Our target is an ABM domain-containing protein from Microbotryum.

Target sequence: MAMPHPSYNEPFIQLALLTVKEGQGDLAQPLLSKVRQCAESDQEPRCLTFRTSRGSKEDGKGDEFTVYEEYASREALTVHRGLDAFLALANSGLIIKKELILGNEFK

Starting nanobody, numbered sequentially along the chain: QVQLVESGGGLVQPGGSLRLSCAASRSISSIYMMGWYRQAPGKERESVASHFSDGYIEYADSVKGRFTISRDNAKNTVYLQMNSLKPEDTAVYYCTTLLPGGRGYSWGQGTQVTVSS

Co-folded model of the target and the binder:
């Protein structure tokens, strides 16, 4: 996945829409929770926001997850993607579709 | 490959307690995540508790405050202490592990927990 316009000092937002194998959302959720715990820790001081949500099971969306991420710079995202928590989820084989939307916060 | 053996299941009345054990065939200090999952008849498997190698623990909302996951590295064993059991906790409980780098799950054979008056 490419980063279209990195600024070393410019914060940016990544919205990740993750689809997990049908019926496997409960296997994915603890792994994603761990990714969040690391992103909120001093392992990632340049990750400014990391929020996770899971689709409603009543709507048939219990295997869909959304992650709102804010990084101080492109390098912060590179650090994030190199950590054990990220790799454990990424290599688990659970994610079948991923859409990433990059943007900037506005007030 | 990690072999996992669960024990400690059984029949118990509502409000009772059980302690499940999961013995691993290799050192659990080298395992990234050990967890407990359960499956009731006709339902999908659900997460109960997960214990990560750095001490981080995640519980399902339905068991939080009633169940406690713990590890004994010297015995290569993970425990699930289940208190205040309810009929809704009736299920086969499975132990699972995930090695570092996300190299797939290992699963035990399961142990039956039945909560009935």
């Amino acid at each position: 996945m490419a980063m279209p316009h990195p600024s070393y000092n410019e914060p940016f937002i990544q919205l990740a829409l993750l689809t997990v194998k049908e019926g496997q959302g409960d296997l994915a959720q603890p792994l994603l929770s761990k990714v969040r715990q690391c992103a909120e820790s001093d392992q990632e001081p340049r990750c400014l926001t990391f929020r996770t949500s899971r689709g409603s099971k009543e709507d048939g969306k219990g295997d869909e997850f959304t992650v709102y991420e804010e990084y101080a710079s492109r390098e912060a995202l590179t650090v994030h993607r190199g950590l054990d928590a990220f790799l454990a989820l990424a290599n688990s084989g659970l994610i079948i579709k991923k859409e990433l939307i990059l943007g900037n916060e506005f007030k | 490959q990690v072999q996992l053996v669960e024990s400690g299941g059984g029949l118990v009345q509502p409000g009772g307690s059980l302690r499940l054990s999961c013995a691993a065939s290799r050192s659990i200090s080298s395992i990234y995540m050990m967890g407990w999952y359960r499956q009731a008849p006709g339902k999908e498997r659900e997460s109960v508790a997960s214990h990560f190698s750095d001490g981080y623990i995640e519980y399902a909302d339905s068991v939080k405050g009633r169940f406690t996951i713990s590890r004994d590295n010297a015995k290569n064993t993970v425990y699930l202490q289940m208190n205040s059991l309810k009929p809704e906790d009736t299920a086969v409980y499975y132990c699972t592990t995930l090695l570092p780098g996300g190299r797939g799950y290992s699963w035990g054979q399961g142990t039956q927990v039945t909560v009935s008056s």

Every structure and binding effect we discuss is computed, and none has been measured.

## Design 1: p.Glu58Ile

We begin in the binder's CDR2, where Glu58 only grazes target Ser33. The p.Glu58Ile mutant should bind more avidly than the starting nanobody, so it becomes our template. Ile58 rests against target Pro30, whose nonpolar ring probably suits a hydrocarbon neighbour better than a charged one.

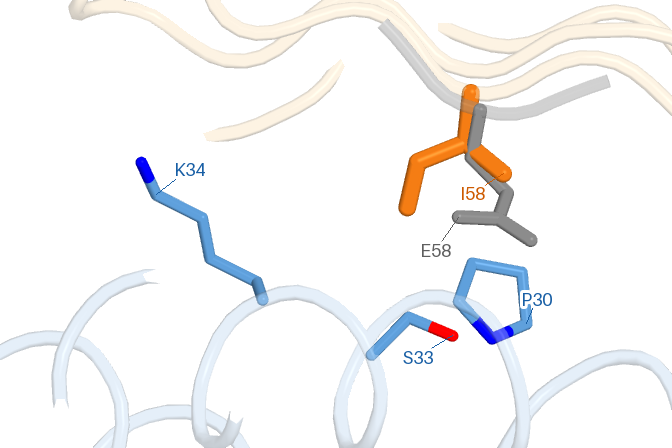
Here is p.Glu58Ile near target Pro30, Ser33 and Lys34, with the old side chain gray, the new one orange and the target blue. Only one of the repeated predictions is pictured each time, with dashes for its possible hydrogen bonds; the text counts only contacts that most of the models share.

## Design 2: p.Tyr56Phe + p.Arg103Ser

Tyr56, in CDR2, lies against target Lys34 and Gln37, while Arg103, in CDR3, brushes target Asn91. Together the edits make the predicted interaction neither stronger nor weaker, and the template stays. Phe56 keeps both contacts and Ser103 has no lasting partner, so the hydroxyl and the positive charge both seem dispensable.

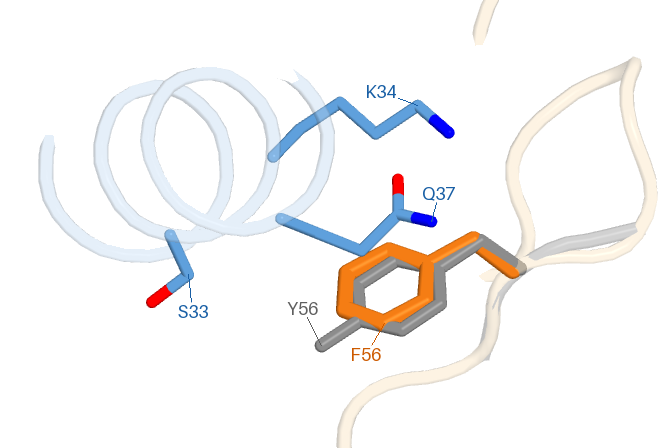
We see p.Tyr56Phe beside target Ser33, Lys34 and Gln37.

## Design 3: p.Asp54Pro + p.Leu98Met

Asp54, in CDR2, forms a salt bridge with target Lys34, and Leu98, in CDR3, touches target Leu31. This pair is likely a major setback, and we drop it. No reliable binding arrangement emerges. Proline removes the charge and constrains the backbone, while methionine reshapes a hydrophobic contact; either could be responsible.

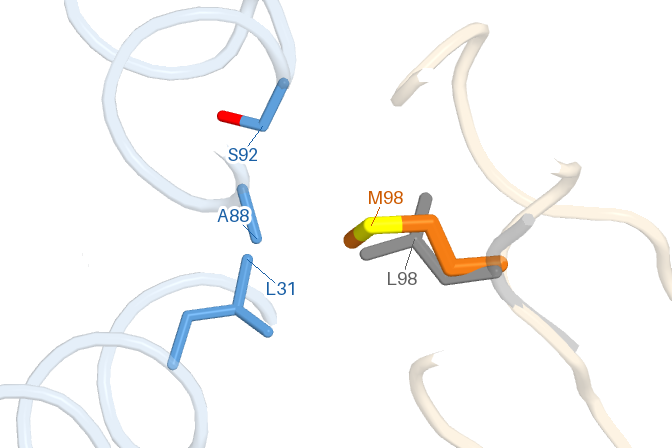
Overlaid on the template's pose, p.Leu98Met appears with target Leu31, Ala88 and Ser92.

## Design 4: p.Tyr56Phe + p.Pro100Tyr

Again we edit Tyr56, which contacts target Lys34 and Gln37, now alongside CDR3's Pro100, which has no regular partner. This mutant should bind more avidly than the template, and both edits carry forward. Phe56 preserves its contacts, and Tyr100 reaches target Asp84. That added surface is a plausible explanation, though neither edit is tested alone.

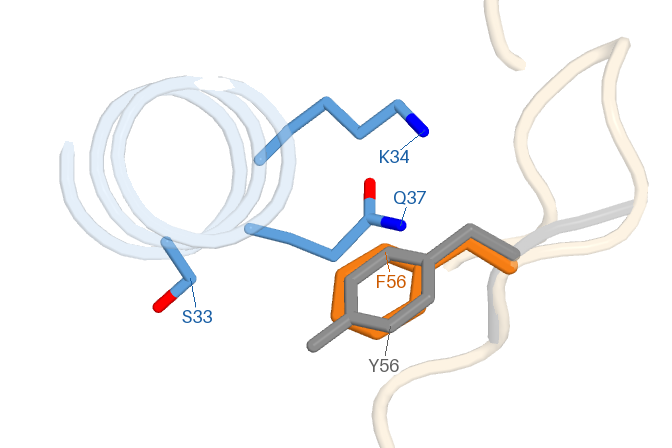
Target Ser33, Lys34 and Gln37 are drawn around p.Tyr56Phe.

## Design 5: p.Tyr32Phe + p.Phe52Asp

Tyr32, in CDR1, sits against target Ala88, and Phe52, in CDR2, spans target Pro30, Leu31 and Lys34. The edits make the modelled interaction far weaker, so we keep the template. The complex is too uncertain to read. Putting a charge against proline and leucine looks costly, but the lost tyrosine hydroxyl may also matter.

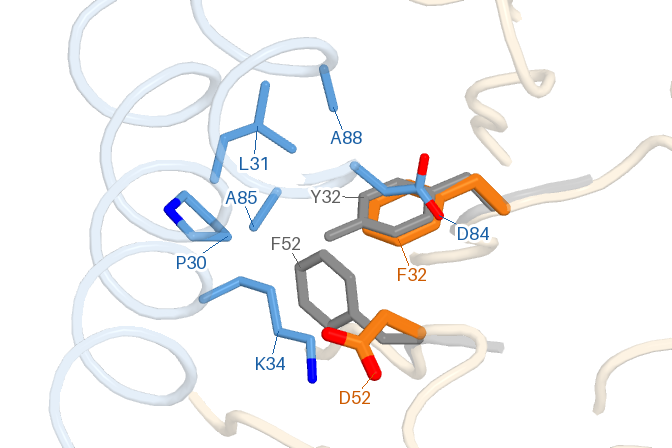
On the template's pose, p.Tyr32Phe + p.Phe52Asp appears with target Pro30, Leu31, Lys34 and Ala88.

## Design 6: p.Phe52Gln + p.Ile58Met

Both binder residues touch target Pro30, with Phe52 also covering Leu31 and Lys34. The combination is likely a severe setback and goes no further. We get no dependable pose. A polar amide and a flexible methionine may cover this patch less well than a ring and a branched side chain.

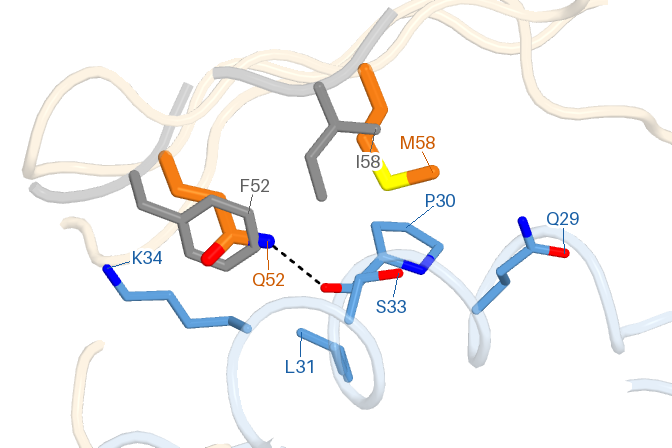
This view shows p.Phe52Gln + p.Ile58Met near target Pro30, Leu31 and Lys34.

## Design 7: p.Phe52Leu + p.Tyr100Gly

Here we change Phe52, over target Pro30, Leu31 and Lys34, and Tyr100, against target Asp84. The mutant should bind much less avidly than the template, which stands. Its placement is unresolved. Leucine stays hydrophobic, but the design gives up two aromatic rings, perhaps too much contact surface at once.

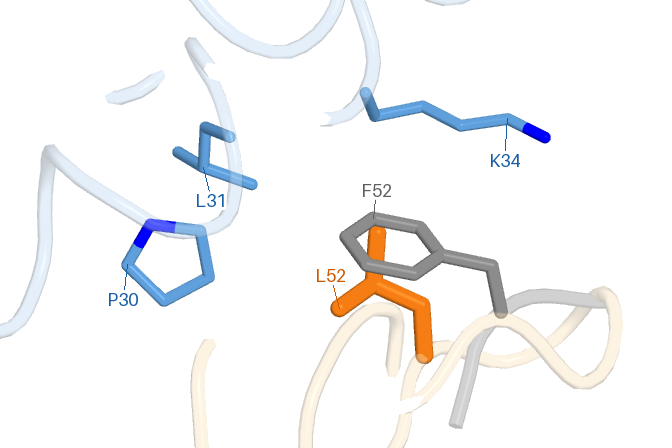
We see p.Phe52Leu beside target Pro30, Leu31 and Lys34.

## Design 8: p.Asp54Trp + p.Gly102Leu

Asp54 pairs with target Lys34, while CDR3's Gly102 makes a backbone-to-backbone hydrogen bond with target Ser92. Relative to the template, the predicted interaction is far weaker, and we discard both edits. No convincing complex forms in the model. Tryptophan cannot maintain the salt bridge, a possible cause, although leucine could also disturb CDR3.

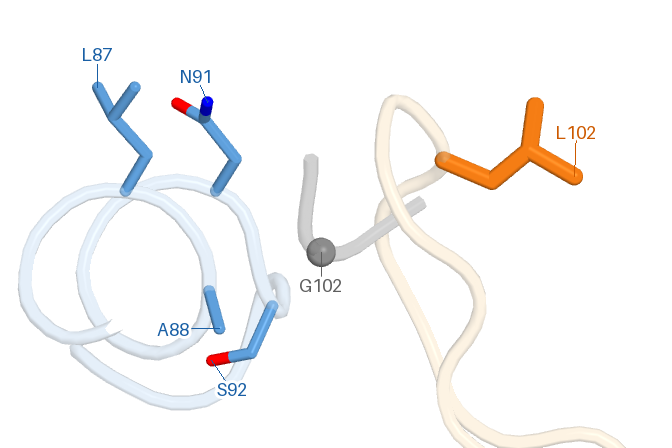
Superimposed on the template's pose, p.Gly102Leu is shown with target Leu87, Ala88, Asn91 and Ser92.

## Design 9: p.Gly102Ala

Now we change only Gly102, the backbone partner of target Ser92. The edit is likely a wash, so glycine stays. Ala102 just brushes target Asn91, and the Ser92 bond disappears. Binder Gly101 also loses its hydrogen bond to target Asn91, and binder Tyr105 its contact with target Leu94. Apparently this loop can shift at little cost.

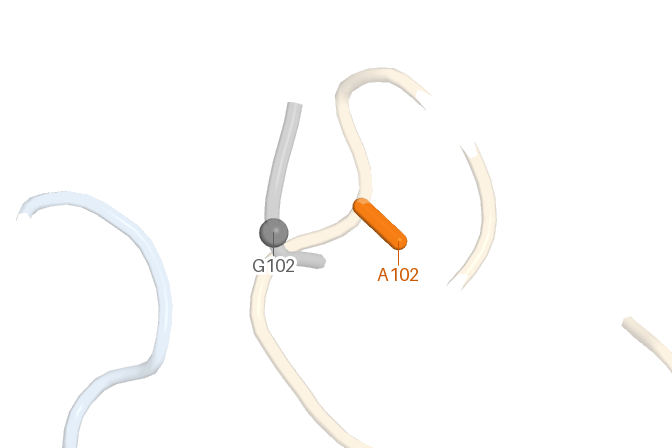
Here is p.Gly102Ala, with the template laid onto the new pose and no target residue close enough to draw.

## Design 10: p.Tyr32Leu + p.Ser50Thr

Tyr32 leans on target Ala88, and Ser50, in CDR2, makes glancing contact with target Pro30. This mutant should bind far less avidly than the template, and we leave it behind. Leu32 scarcely reaches Ala88, while Thr50 now presses against Pro30. Losing the ring may hurt, or threonine's extra methyl may crowd the site. An added contact guarantees nothing.

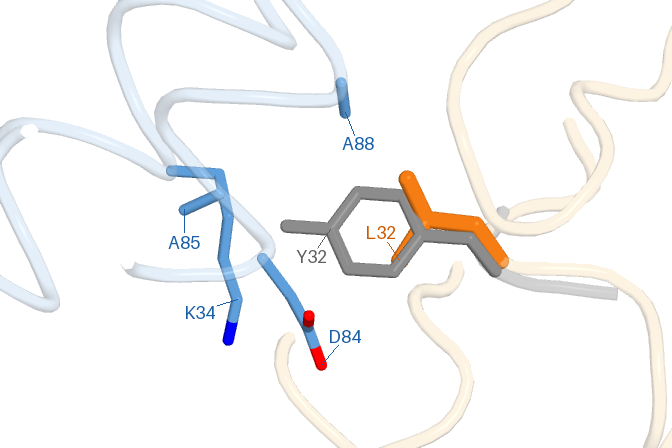
Target Lys34, Asp84, Ala85 and Ala88 are drawn with p.Tyr32Leu.

## Design 11: p.Phe52Lys + p.Tyr105Ser

Phe52 covers target Pro30, Leu31 and Lys34. Tyr105, in CDR3, touches target Leu27, Leu31 and Leu94 and hydrogen-bonds to Leu27's backbone. The edits make the computed interaction much weaker, so the template holds. We have no trustworthy pose, but stripping two rings from hydrophobic surfaces and placing a positive charge near target Lys34 could both contribute.

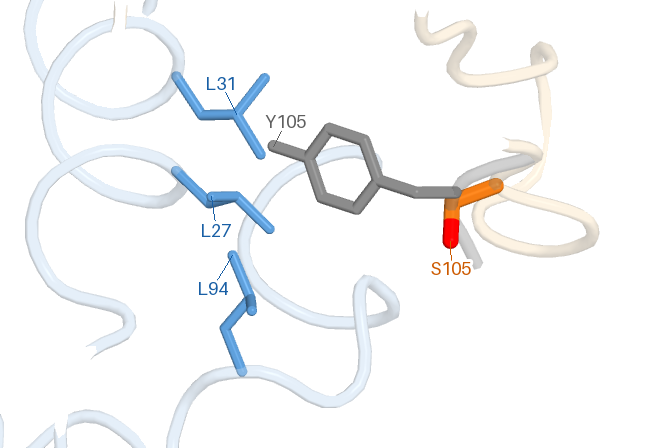
Laid onto the template's pose, p.Tyr105Ser appears with target Leu27, Leu31 and Leu94.

## Design 12: p.Phe56Leu

Phe56 lies along target Lys34 and Gln37. This edit is likely a setback, and we retain phenylalanine. Leu56 touches the same residues, so its partners alone don't explain the drop. Since tyrosine and phenylalanine both seem to serve, a flat ring may fit these long side chains better.

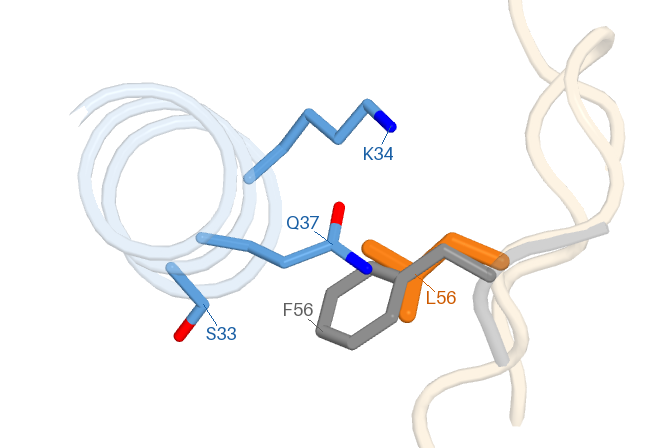
We see p.Phe56Leu beside target Ser33, Lys34 and Gln37.

## Design 13: p.Phe52Leu + p.Leu98Phe

Phe52 and Leu98 share target Leu31, and Phe52 also meets target Pro30 and Lys34. The mutant should bind much less avidly than the template and is set aside. The model finds no credible arrangement. The swap preserves overall composition, which suggests that the shape at each position matters beyond hydrophobicity.

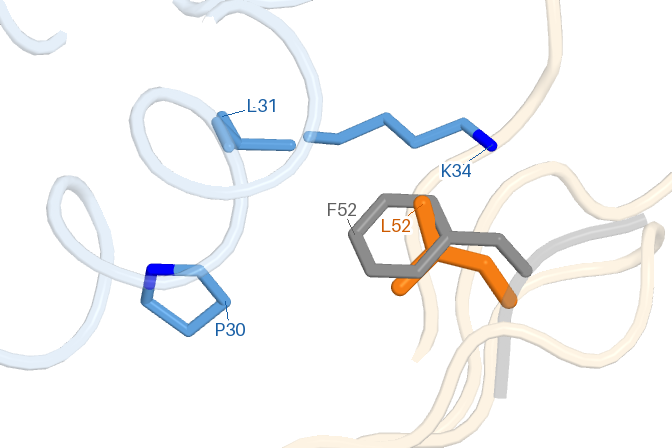
This view places p.Phe52Leu against target Pro30, Leu31 and Lys34.

## Design 14: p.Ile58Val + p.Gly102Ile

Ile58 contacts target Pro30, and Gly102 bonds to target Ser92's backbone. The predicted interaction is neither stronger nor weaker, and the template remains. Val58 only skims target Ser33, Ile102 has no steady partner, and binder Gly101 loses its bond to target Asn91. New contacts, binder Ser47 against target Asp26 and binder Phe56 against target Ser33, may compensate. Tolerance of isoleucine at 102 also casts suspicion on the Asp54 edit in design 8.

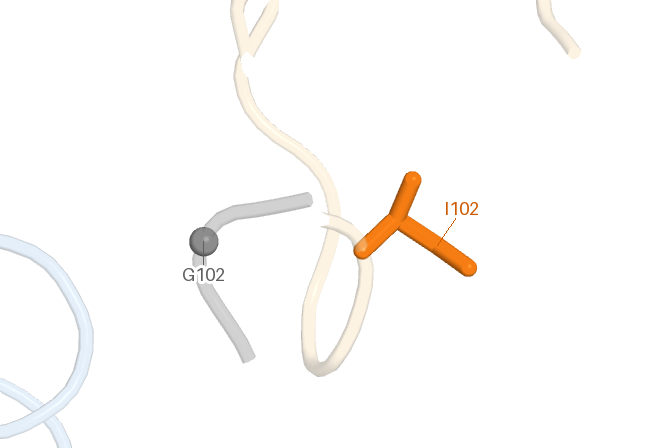
With the template overlaid on the new pose, p.Gly102Ile has no target residue near enough to draw.

## Design 15: p.Met33Tyr + p.Tyr105Trp

Met33, in CDR1, has no consistent target contact. Tyr105 touches target Leu27, Leu31 and Leu94 and bonds to Leu27's backbone. This pair is likely an improvement, and it becomes the template. Tyr33 settles against target Pro30 and Leu31. Trp105 keeps all three leucines and hydrogen-bonds to target Ser92's backbone instead. Fuller aromatic coverage probably helps, though we cannot divide the credit.

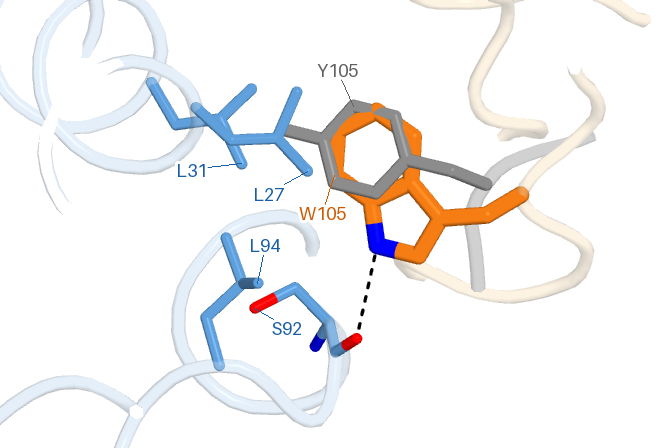
Here is p.Tyr105Trp among target Leu27, Leu31, Ser92 and Leu94.

## Design 16: p.Tyr32Lys + p.Phe52Ile

Tyr32 meets target Ala88, and Phe52 meets target Pro30, Leu31 and Lys34. This mutant should bind far less avidly than the template, so neither edit is kept. Its pose is uncertain. Lysine brings charge to a nonpolar contact, and isoleucine lacks the ring's breadth; either may be costly.

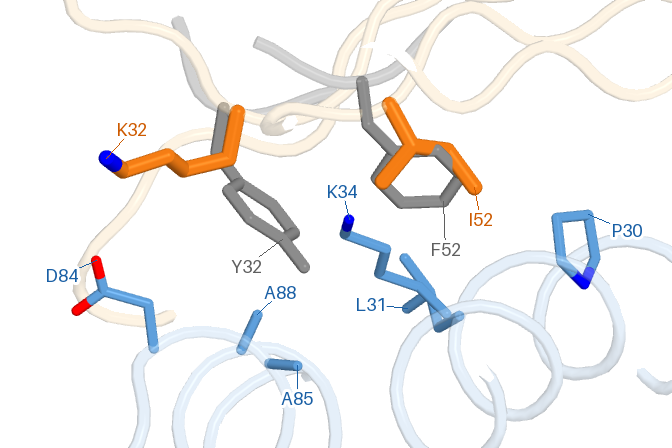
On the template's pose, p.Tyr32Lys + p.Phe52Ile appears with target Pro30, Leu31, Lys34 and Ala88.

## What the target wants

Our best is design 15, carrying p.Met33Tyr + p.Tyr56Phe + p.Glu58Ile + p.Pro100Tyr + p.Tyr105Trp. It has a confidently modelled interface and is predicted to bind far better than the starting nanobody.

Its sequence: QVQLVESGGGLVQPGGSLRLSCAASRSISSIYYMGWYRQAPGKERESVASHFSDGFIIYADSVKGRFTISRDNAKNTVYLQMNSLKPEDTAVYYCTTLLYGGRGWSWGQGTQVTVSS

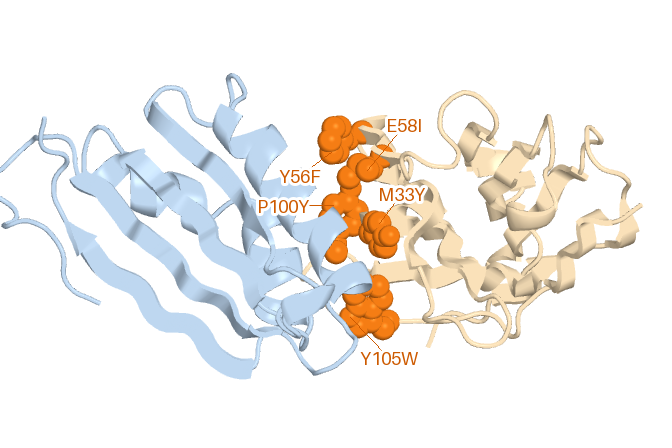
The whole complex shows the target in pale blue, the binder in pale orange and the changed side chains as orange spheres.

The predictions favor broad hydrophobic coverage of target Leu27, Pro30, Leu31 and Leu94. The binder supplies aromatic rings at 33, 52 and 105, supported by Ile58, Leu98 and framework Tyr37 and Trp107. Around that core, they favor a ring at binder 56 along target Lys34 and Gln37, binder Asp54 paired with target Lys34, and binder tyrosines 32 and 100 against target Ala88 and Asp84. Binder positions 102 and 103 appear more forgiving.

They argue against glutamate at binder 58, leucine at 56, and replacing Tyr32, Phe52, Asp54 or Leu98. Those four change only in paired edits, so their individual importance is inferred. Still, every design lacking Phe52 is predicted to fare far worse, even with a hydrophobic substitute, so keep that ring.